The target is a winged helix-turn-helix transcriptional regulator from Gammaproteobacteria, and the binder is a 94-residue minibinder.

Target sequence: MKDIVFRNDKPENHSGYLLWQITNMRQKLLNNALKKIELTYPQFIIISGIQWLNTNTELVNQVKLIHFTKMDKSVVSSVLKSLEKRGLVIRQVDPLDTRAKTLQLSAEGLSQMKNALAIVKGIDDVFFDESKFDIQQFNSTIIELIKENSD

Starting binder sequence: HDHDDDDDDAEDLAEERAINAEIEARLDAFERKLEANRGRLSPEWREMAESKLAQARALLAIRKANPGEDHDQSDYELFNLLQFFKYFEYYYLN

Predicted structure:
């Protein structure tokens, strides 16, 4: 006798897979829309993460950014390299630890983040269209799941 | 026109190679874990994981063949694929 895990079970019957799939569908829509301002979705996440952390902490480094965004370390490194080359992110030596670098947005980086936020809002208004879907119930369920798994 | 491009280029290429090597190591680790669990997966799950692994390896090969180029699109695609591998390992591969 052998346990046939997931026999007759399809990916669409699993809430975890559905969450992963819908997240990727949204990310694809955002990535395509962000091309209008020459950004990718991971670039938007990094820019927004840097600004959020700068607002809420005094010094932002790559380790904090990886923790905050939950992004893969190698992807974060590659995205930061691209953003710095384009002049959207500034990387400076940490005055308290010369082996570390701090991160902040340039003026152009901040301007691009604001443009990106408007695009993201426009996509999300359609993706989470309250006239077509019960978004209030969706949010309520997600909040309960978060509460049950938080401590 | 006073630019120190040569030193920055060499350092940039070295960092790029290190990033690619890290990605490759993660794909290799995922492949080993996938193979170790092959008998526990339905054909649909197995085919999905293998297809995404093949996509990630193809992207990495393109990055390696084009050093110093713009990697924005491959960064986006790898962002998604590496998230899938983390998800898949967590829920289905131990």
């Amino acid at each position: 006798m052998k346990d046939i895990v997931f026999r007759n079970d399809k990916p669409e019957n699993h809430s975890g897979y559905l969450l992963w799939q819908i997240t990727n569908m949204r990310q694809k829509l955002l990535n395509n829309a962000l091309k209008k301002i020459e950004l990718t979705y991971p670039q938007f996440i990094i820019i927004s993460g840097i600004q959020w952390l700068n607002t809420n902490t005094e010094l932002v480094n790559q380790v904090k950014l990886i923790h905050f965004t939950k992004m893969d370390k190698s992807v974060v490194s590659s995205v930061l390299k691209s953003l710095e080359k384009r002049g959207l992110v500034i990387r400076q030596v940490d005055p308290l630890d010369t082996r570390a670098k701090t991160l902040q947005l340039s003026a152009e980086g901040l301007s691009q983040m604001k443009n990106a936020l408007a695009i993201v809002k426009g996509i999300d208004d359609v993706f989470f269209d309250e006239s077509k879907f019960d978004i209030q119930q969706f949010n309520s369920t997600i909040i309960e799941l978060i509460k049950e798994n938080s401590d | 026109h006073d630019h120190d491009d040569d030193d920055d280029d060499a350092e940039d290429l070295a960092e790029e190679r290190a990033i690619n090597a890290e990605i490759e190591a993660r794909l290799d680790a995922f492949e080993r874990k996938l193979e170790a669990n092959r008998g526990r997966l339905s054909p649909e799950w197995r085919e999905m994981a293998e297809s995404k692994l093949a996509q990630a390896r193809a992207l990495l090969a393109i990055r390696k063949a084009n050093p110093g180029e713009d990697h924005d699109q491959s960064d986006y695609e790898l962002f998604n694929l590496l998230q899938f591998f983390k998800y898949f390992e967590y829920y289905y591969l131990n």

All structures and outcomes here are predictions from a model, and none has been checked by experiment.

Is Y87F predicted to strengthen binding to the target? In the starting design, our first reference, Tyr87 sits in the binder's third helix, packs against the target's Gly16 and Trp20, and hydrogen bonds to the backbone of target Tyr17.

Yes, it strengthens predicted binding. Phe87 gives up the hydrogen bond and the Gly16 contact, and rests against target Tyr17 and Trp20. Elsewhere, binder Lys86 gains a hydrogen bond to the backbone of target Lys70, and binder Tyr91 takes up the contact with Gly16. Binder Ile19 and Ile23 lose their packing on target Ser74, as does binder Trp45 on target Phe6. A plain ring may suit this aromatic patch better, since partly burying a hydroxyl has a cost that a hydrogen bond does not always repay. Y87F is carried forward as the new reference.

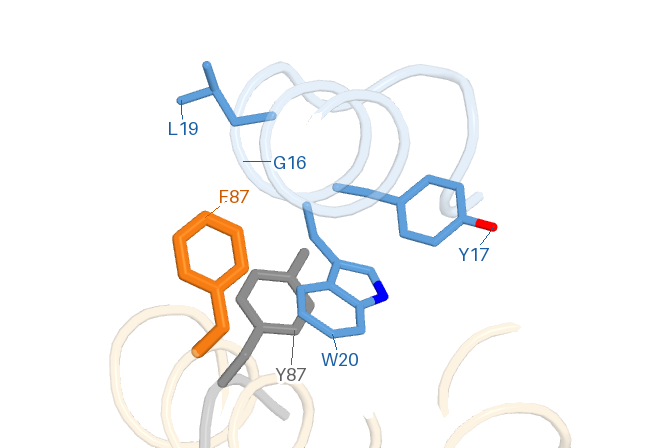
Y87F beside target Gly16, Tyr17, Leu19 and Trp20, with the old side chain in gray, the new one in orange and the target's residues in blue. Only one of the repeated predictions is pictured each time, with dashes for its possible hydrogen bonds; the discussion ignores those that don't recur across predictions.

In which direction does Y76F push predicted binding? Binder Tyr76, nearer the start of the third helix, lies against the target's Asn31 and Pro42.

Nowhere; it stays about where it was. Phe76 keeps those neighbors and adds target Gln27, Lys28 and Tyr41. Binder Ile19 regains target Ser74 and binder Phe79 picks up target Ile45, but the hydrogen bond from binder Lys86 disappears, and binder Arg40 comes near the like charge of target Lys2. These gains and losses may cancel, or the hydroxyl may simply matter little here. The reference keeps Tyr76.

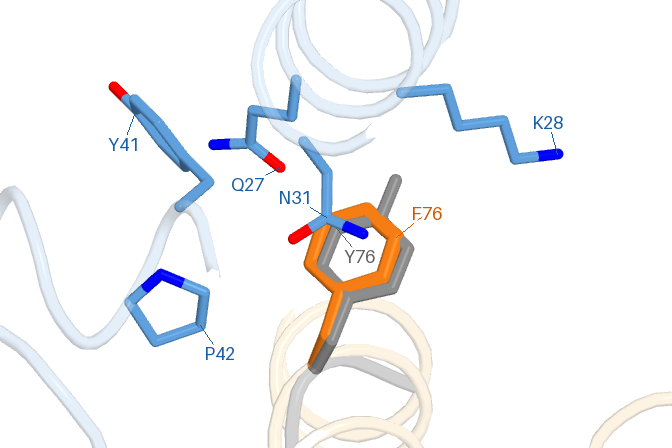
Y76F with target Gln27, Lys28, Asn31, Tyr41 and Pro42.

Is L82F expected to be a gain-of-affinity substitution? Leu82, in the binder's third helix, packs against the target's Asp72.

Yes, predicted affinity improves. Phe82 stays against target Asp72 and also reaches target Val75, a contact that binder Phe79 now gives up. The larger, flat side chain probably covers this small nonpolar surface more fully than leucine can. L82F joins Y87F in the reference.

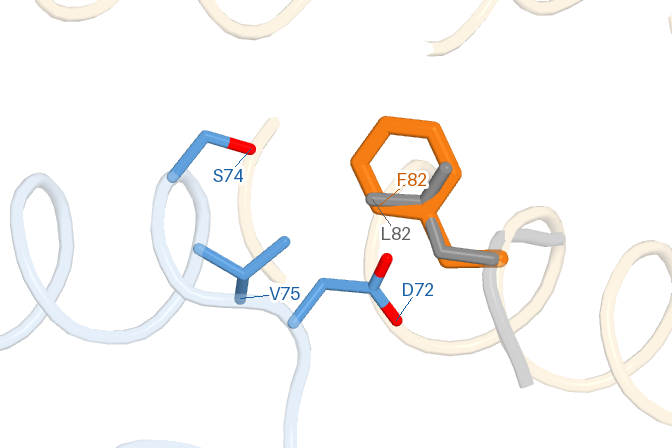
L82F with target Asp72, Ser74 and Val75.

Does the binder bind the target better in the model with F79H? Binder Phe79, also in the third helix, nestles among the target's Gln27, Tyr41, Pro42, Ile45 and Met71.

No, it is predicted to bind far worse. The model cannot place this candidate on the target with confidence, so there are no reliable new contacts to describe. The site is mostly hydrophobic, and histidine is smaller and more polar than phenylalanine. It likely fills the space less well, while its ring nitrogens give up water without finding good partners. Phe79 stays.

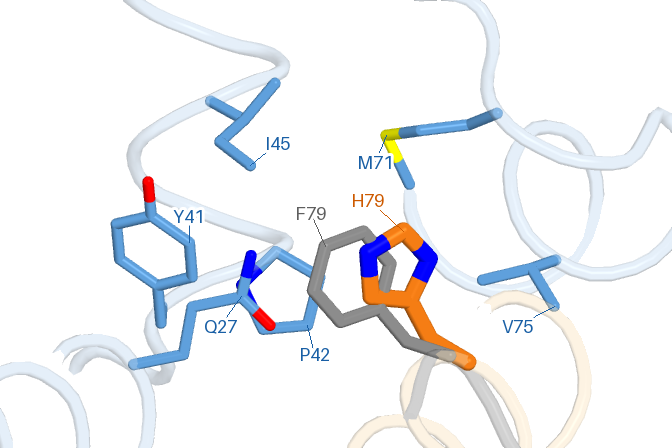
F79H, laid onto the earlier design's pose, with target Gln27, Tyr41, Pro42, Ile45, Met71 and Val75.

Relative to the reference, which now includes Phe82, is a Y76F candidate predicted to be a tighter or a looser binder? Binder Tyr76 still rests on target Asn31 and Pro42.

Neither; computed affinity roughly matches the reference. Phe76 again extends its contacts to target Gln27, Lys28 and Tyr41, this time with no accompanying changes elsewhere. That makes it more likely that the two rings simply serve equally well, and it shows that touching more residues need not improve a design. Tyr76 is retained.

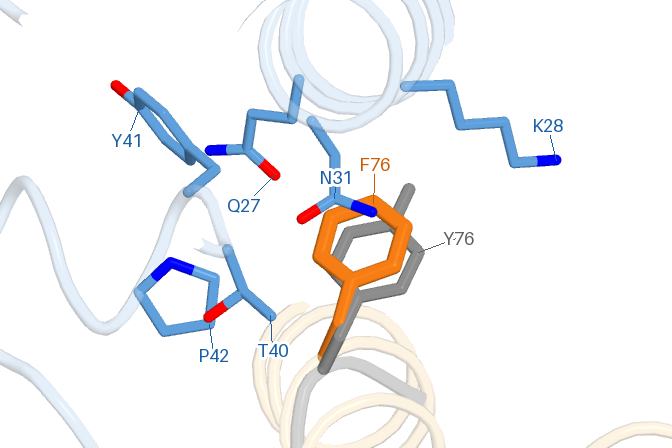
Y76F with target Gln27, Lys28, Asn31, Thr40, Tyr41 and Pro42.

Does Q83K compromise predicted recognition of the target? Gln83, in the binder's third helix, only grazes the target's Trp20 and Gln27.

No, recognition is essentially unaffected in the model. Lys83 hydrogen bonds to target Asn24 and Gln27. Meanwhile, binder Trp45 trades target Tyr17 for Ile4, and binder Phe79 recovers target Val75. The new hydrogen bonds may earn little because they replace bonds to water and restrain a flexible side chain. The reference keeps Gln83.

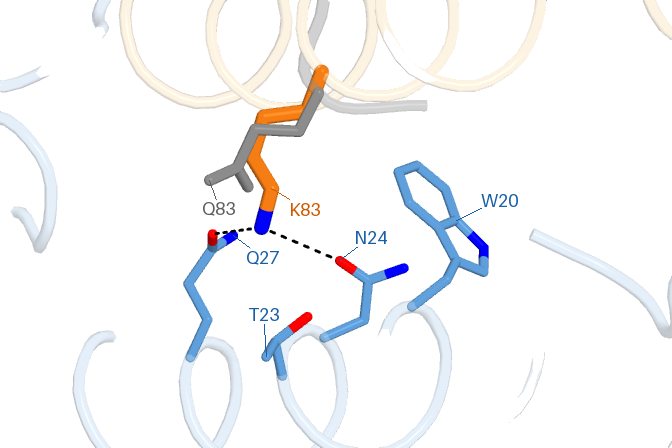
Q83K with target Trp20, Thr23, Asn24 and Gln27.

Is Y91K expected to strengthen binding? Binder Tyr91, near the end of the third helix, lies over the target's Gly16.

No, predicted binding stays about the same. Lys91 makes no lasting contact with the target. Because losing the ring costs so little, its packing on Gly16 is probably peripheral. The substitution is not adopted.

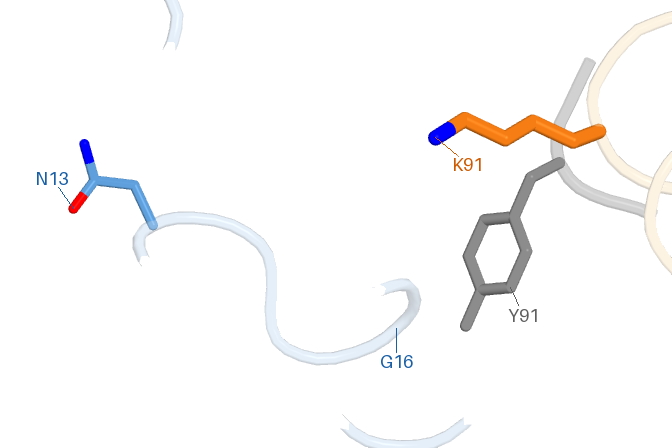
Y91K with target Asn13 and Gly16.

In which direction does W45I move computed binding? Trp45 belongs to the binder's second helix and, in the reference, packs against the target's Tyr17.

Upward. Binder Ile45 settles against Val5, near the target's N-terminus, in place of Tyr17, and binder Tyr91 loses its contact with target Gly16. A compact, branched side chain may fit beside this part of the target more easily than a bulky indole, although the exchange of contacts does not by itself explain the gain. W45I is carried forward with Y87F and L82F.

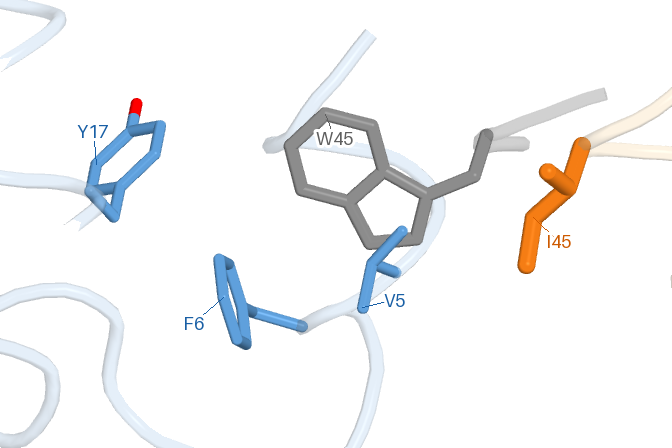
W45I with target Val5, Phe6 and Tyr17.

With Ile45 now in the binder, is F79H predicted to be a gain-of-affinity substitution? In this reference, binder Phe79 packs against target Gln27, Tyr41, Pro42 and Met71.

No, it sharply reduces predicted affinity. This time the model does place the binder, with His79 against target Tyr41, Pro42 and Met71 but no longer Gln27. Binder Glu22 loses its salt bridge to target Lys73, while binder Tyr91 returns to target Gly16. Histidine can evidently occupy much the same spot, so the large penalty in both backgrounds suggests that the site needs a nonpolar ring. Phe79 remains in the reference.

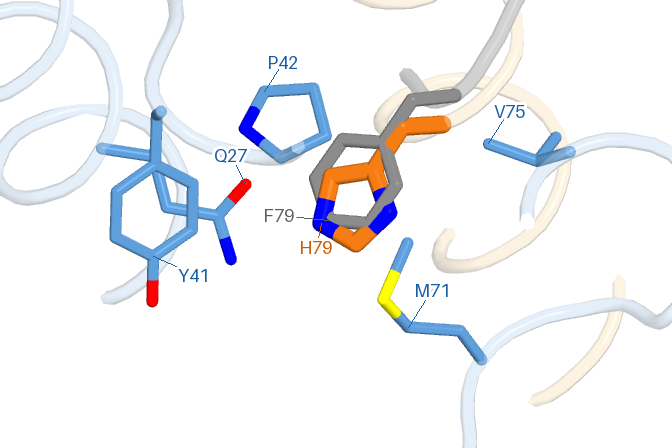
F79H with target Gln27, Tyr41, Pro42, Met71 and Val75.

Is the binder expected to bind better with N80L? Asn80, next along the binder's third helix, makes only glancing contact with target Trp20 and Gln27.

No, about the same in the model. Leu80 merely brushes target Asn24, Gln27 and Lys28. A hydrophobic side chain helps mainly when it becomes buried against a matching surface, and these polar neighbors appear to offer little of that. Asn80 is kept.

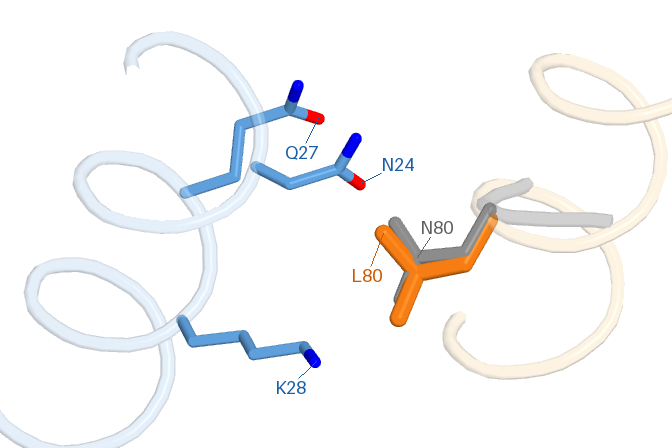
N80L with target Asn24, Gln27 and Lys28.

Compared with the reference, does the model make the Y92F candidate a tighter or a looser binder? Tyr92, at the far end of the binder's third helix, lightly touches the target's Met1 and Val5.

Neither; predicted affinity is close to that of the reference. Phe92 packs more definitely on target Val5, and binder Arg26 adds packing against target Asp72. Position 92 seems to lie at the margin of the interface, where either ring will do. The reference keeps Tyr92.

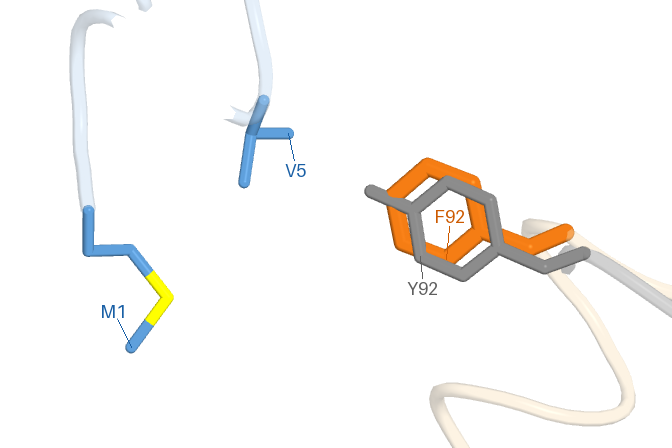
Y92F with target Met1 and Val5.

Does E16D compromise recognition of the target in the model? Glu16, in the binder's first helix, only just reaches the target's Lys81.

No, predicted recognition is about the same. The shorter Asp16 forms a salt bridge with Lys81, and binder Tyr91 again touches target Gly16. Exposed salt bridges are often worth little, and this lysine already pairs with binder Asp12, which may explain the lack of benefit. Glu16 stays.

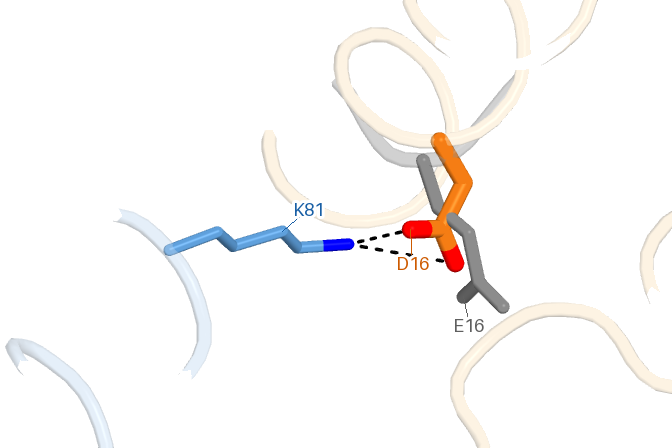
E16D with target Lys81.

Does S51E strengthen predicted binding? Ser51, in the binder's second helix, has no consistent contact with the target.

No, computed binding hardly changes. Glu51 does not engage the target either, so the added negative charge presumably has no partner close enough to matter. The reference is unchanged.

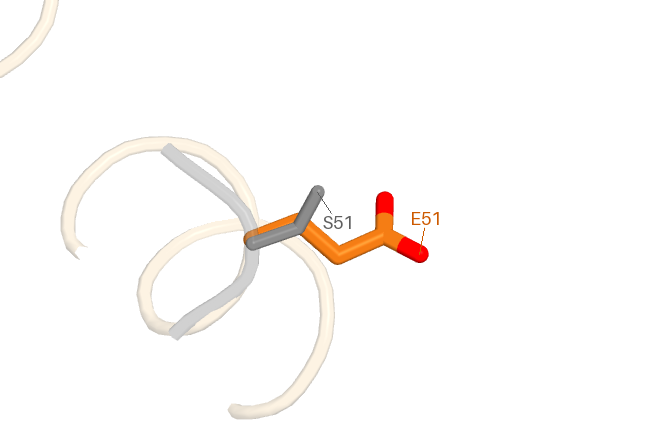
S51E, with no target residue close enough to be drawn.

Which way does E44Q push binding in the model? Glu44, in the binder's second helix, skims the target's Arg7.

Nowhere; predicted binding holds roughly steady. Gln44 has a similar shape but no charge, and it makes no persistent contact with the target. Any attraction between the glutamate and Arg7 is therefore probably weak. Glu44 is retained.

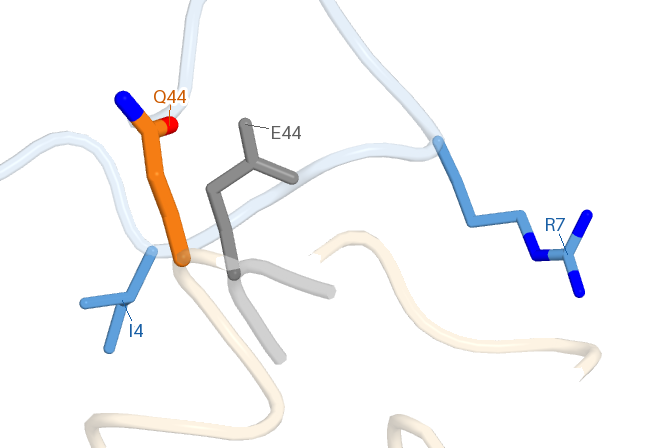
E44Q with target Ile4 and Arg7.

Is E31D a gain-of-affinity substitution in the prediction? Glu31, in the binder's first helix, makes no regular contact with the target.

No, predicted affinity is essentially unchanged. Asp31 also stays clear of the target, and shortening a side chain while keeping its charge seems to matter little away from the interface. The reference keeps Glu31.

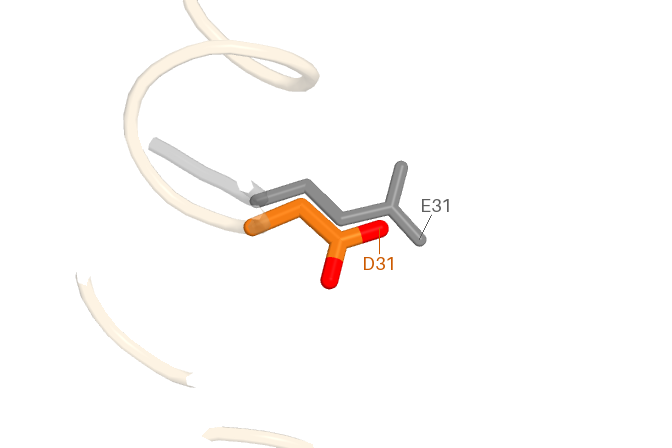
E31D, with no target residue near enough to be shown.

The best design overall carries Y87F, L82F and W45I. It is predicted to bind far better than the starting design, and its interface is modelled with confidence.

Final binder sequence: HDHDDDDDDAEDLAEERAINAEIEARLDAFERKLEANRGRLSPEIREMAESKLAQARALLAIRKANPGEDHDQSDYELFNLFQFFKFFEYYYLN

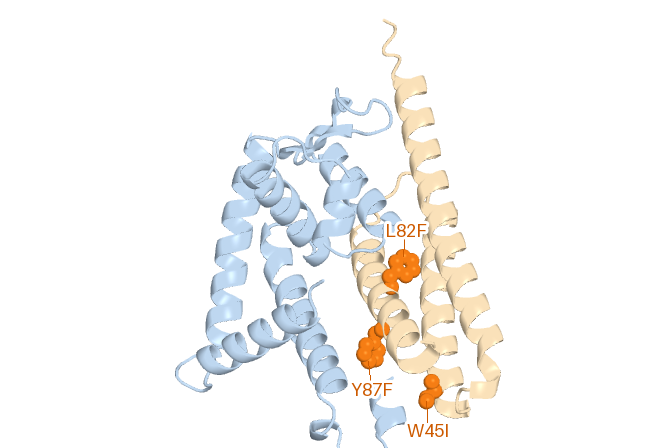
The whole final complex, with the target in pale blue, the binder in pale orange and the side chains that differ from the start as orange spheres.

What, then, does this target want from a binder? The predictions favor nonpolar rings along the binder's third helix. Phe79, seated among target Gln27, Tyr41, Pro42 and Met71, is the most sensitive of the positions tried. Phenylalanine is preferred to leucine at position 82, over target Asp72 and Val75, and to tyrosine at position 87, where it joins binder Gln83 and Phe84 on target Trp20. Either tyrosine or phenylalanine serves at position 76, against target Asn31 and Pro42. In the second helix, position 45 does better with isoleucine, against target Val5, than with tryptophan.

Polar contacts surround this core in the model, though no candidate substitutes the residues that make them. Binder Asp12 pairs with target Lys81 and Lys85, binder Glu15 with target Arg91, binder Glu22 with target Lys73, and binder Arg26 with target Asp72. Binder Arg63 and Asp75 hydrogen bond to target Ser78, the binder's own Asp72 to target Gln43 and Ser82, and binder Lys86 to the backbone of target Lys70.

The predictions argue most strongly against histidine at position 79, and by inference against other polar side chains there. They show no clear reward for extra hydrogen bonds or salt bridges at the rim, for leucine at position 80, or for changes that never reach the target. They favor keeping Phe79 in place and fitting nonpolar side chains of the right size to the target's hydrophobic patches.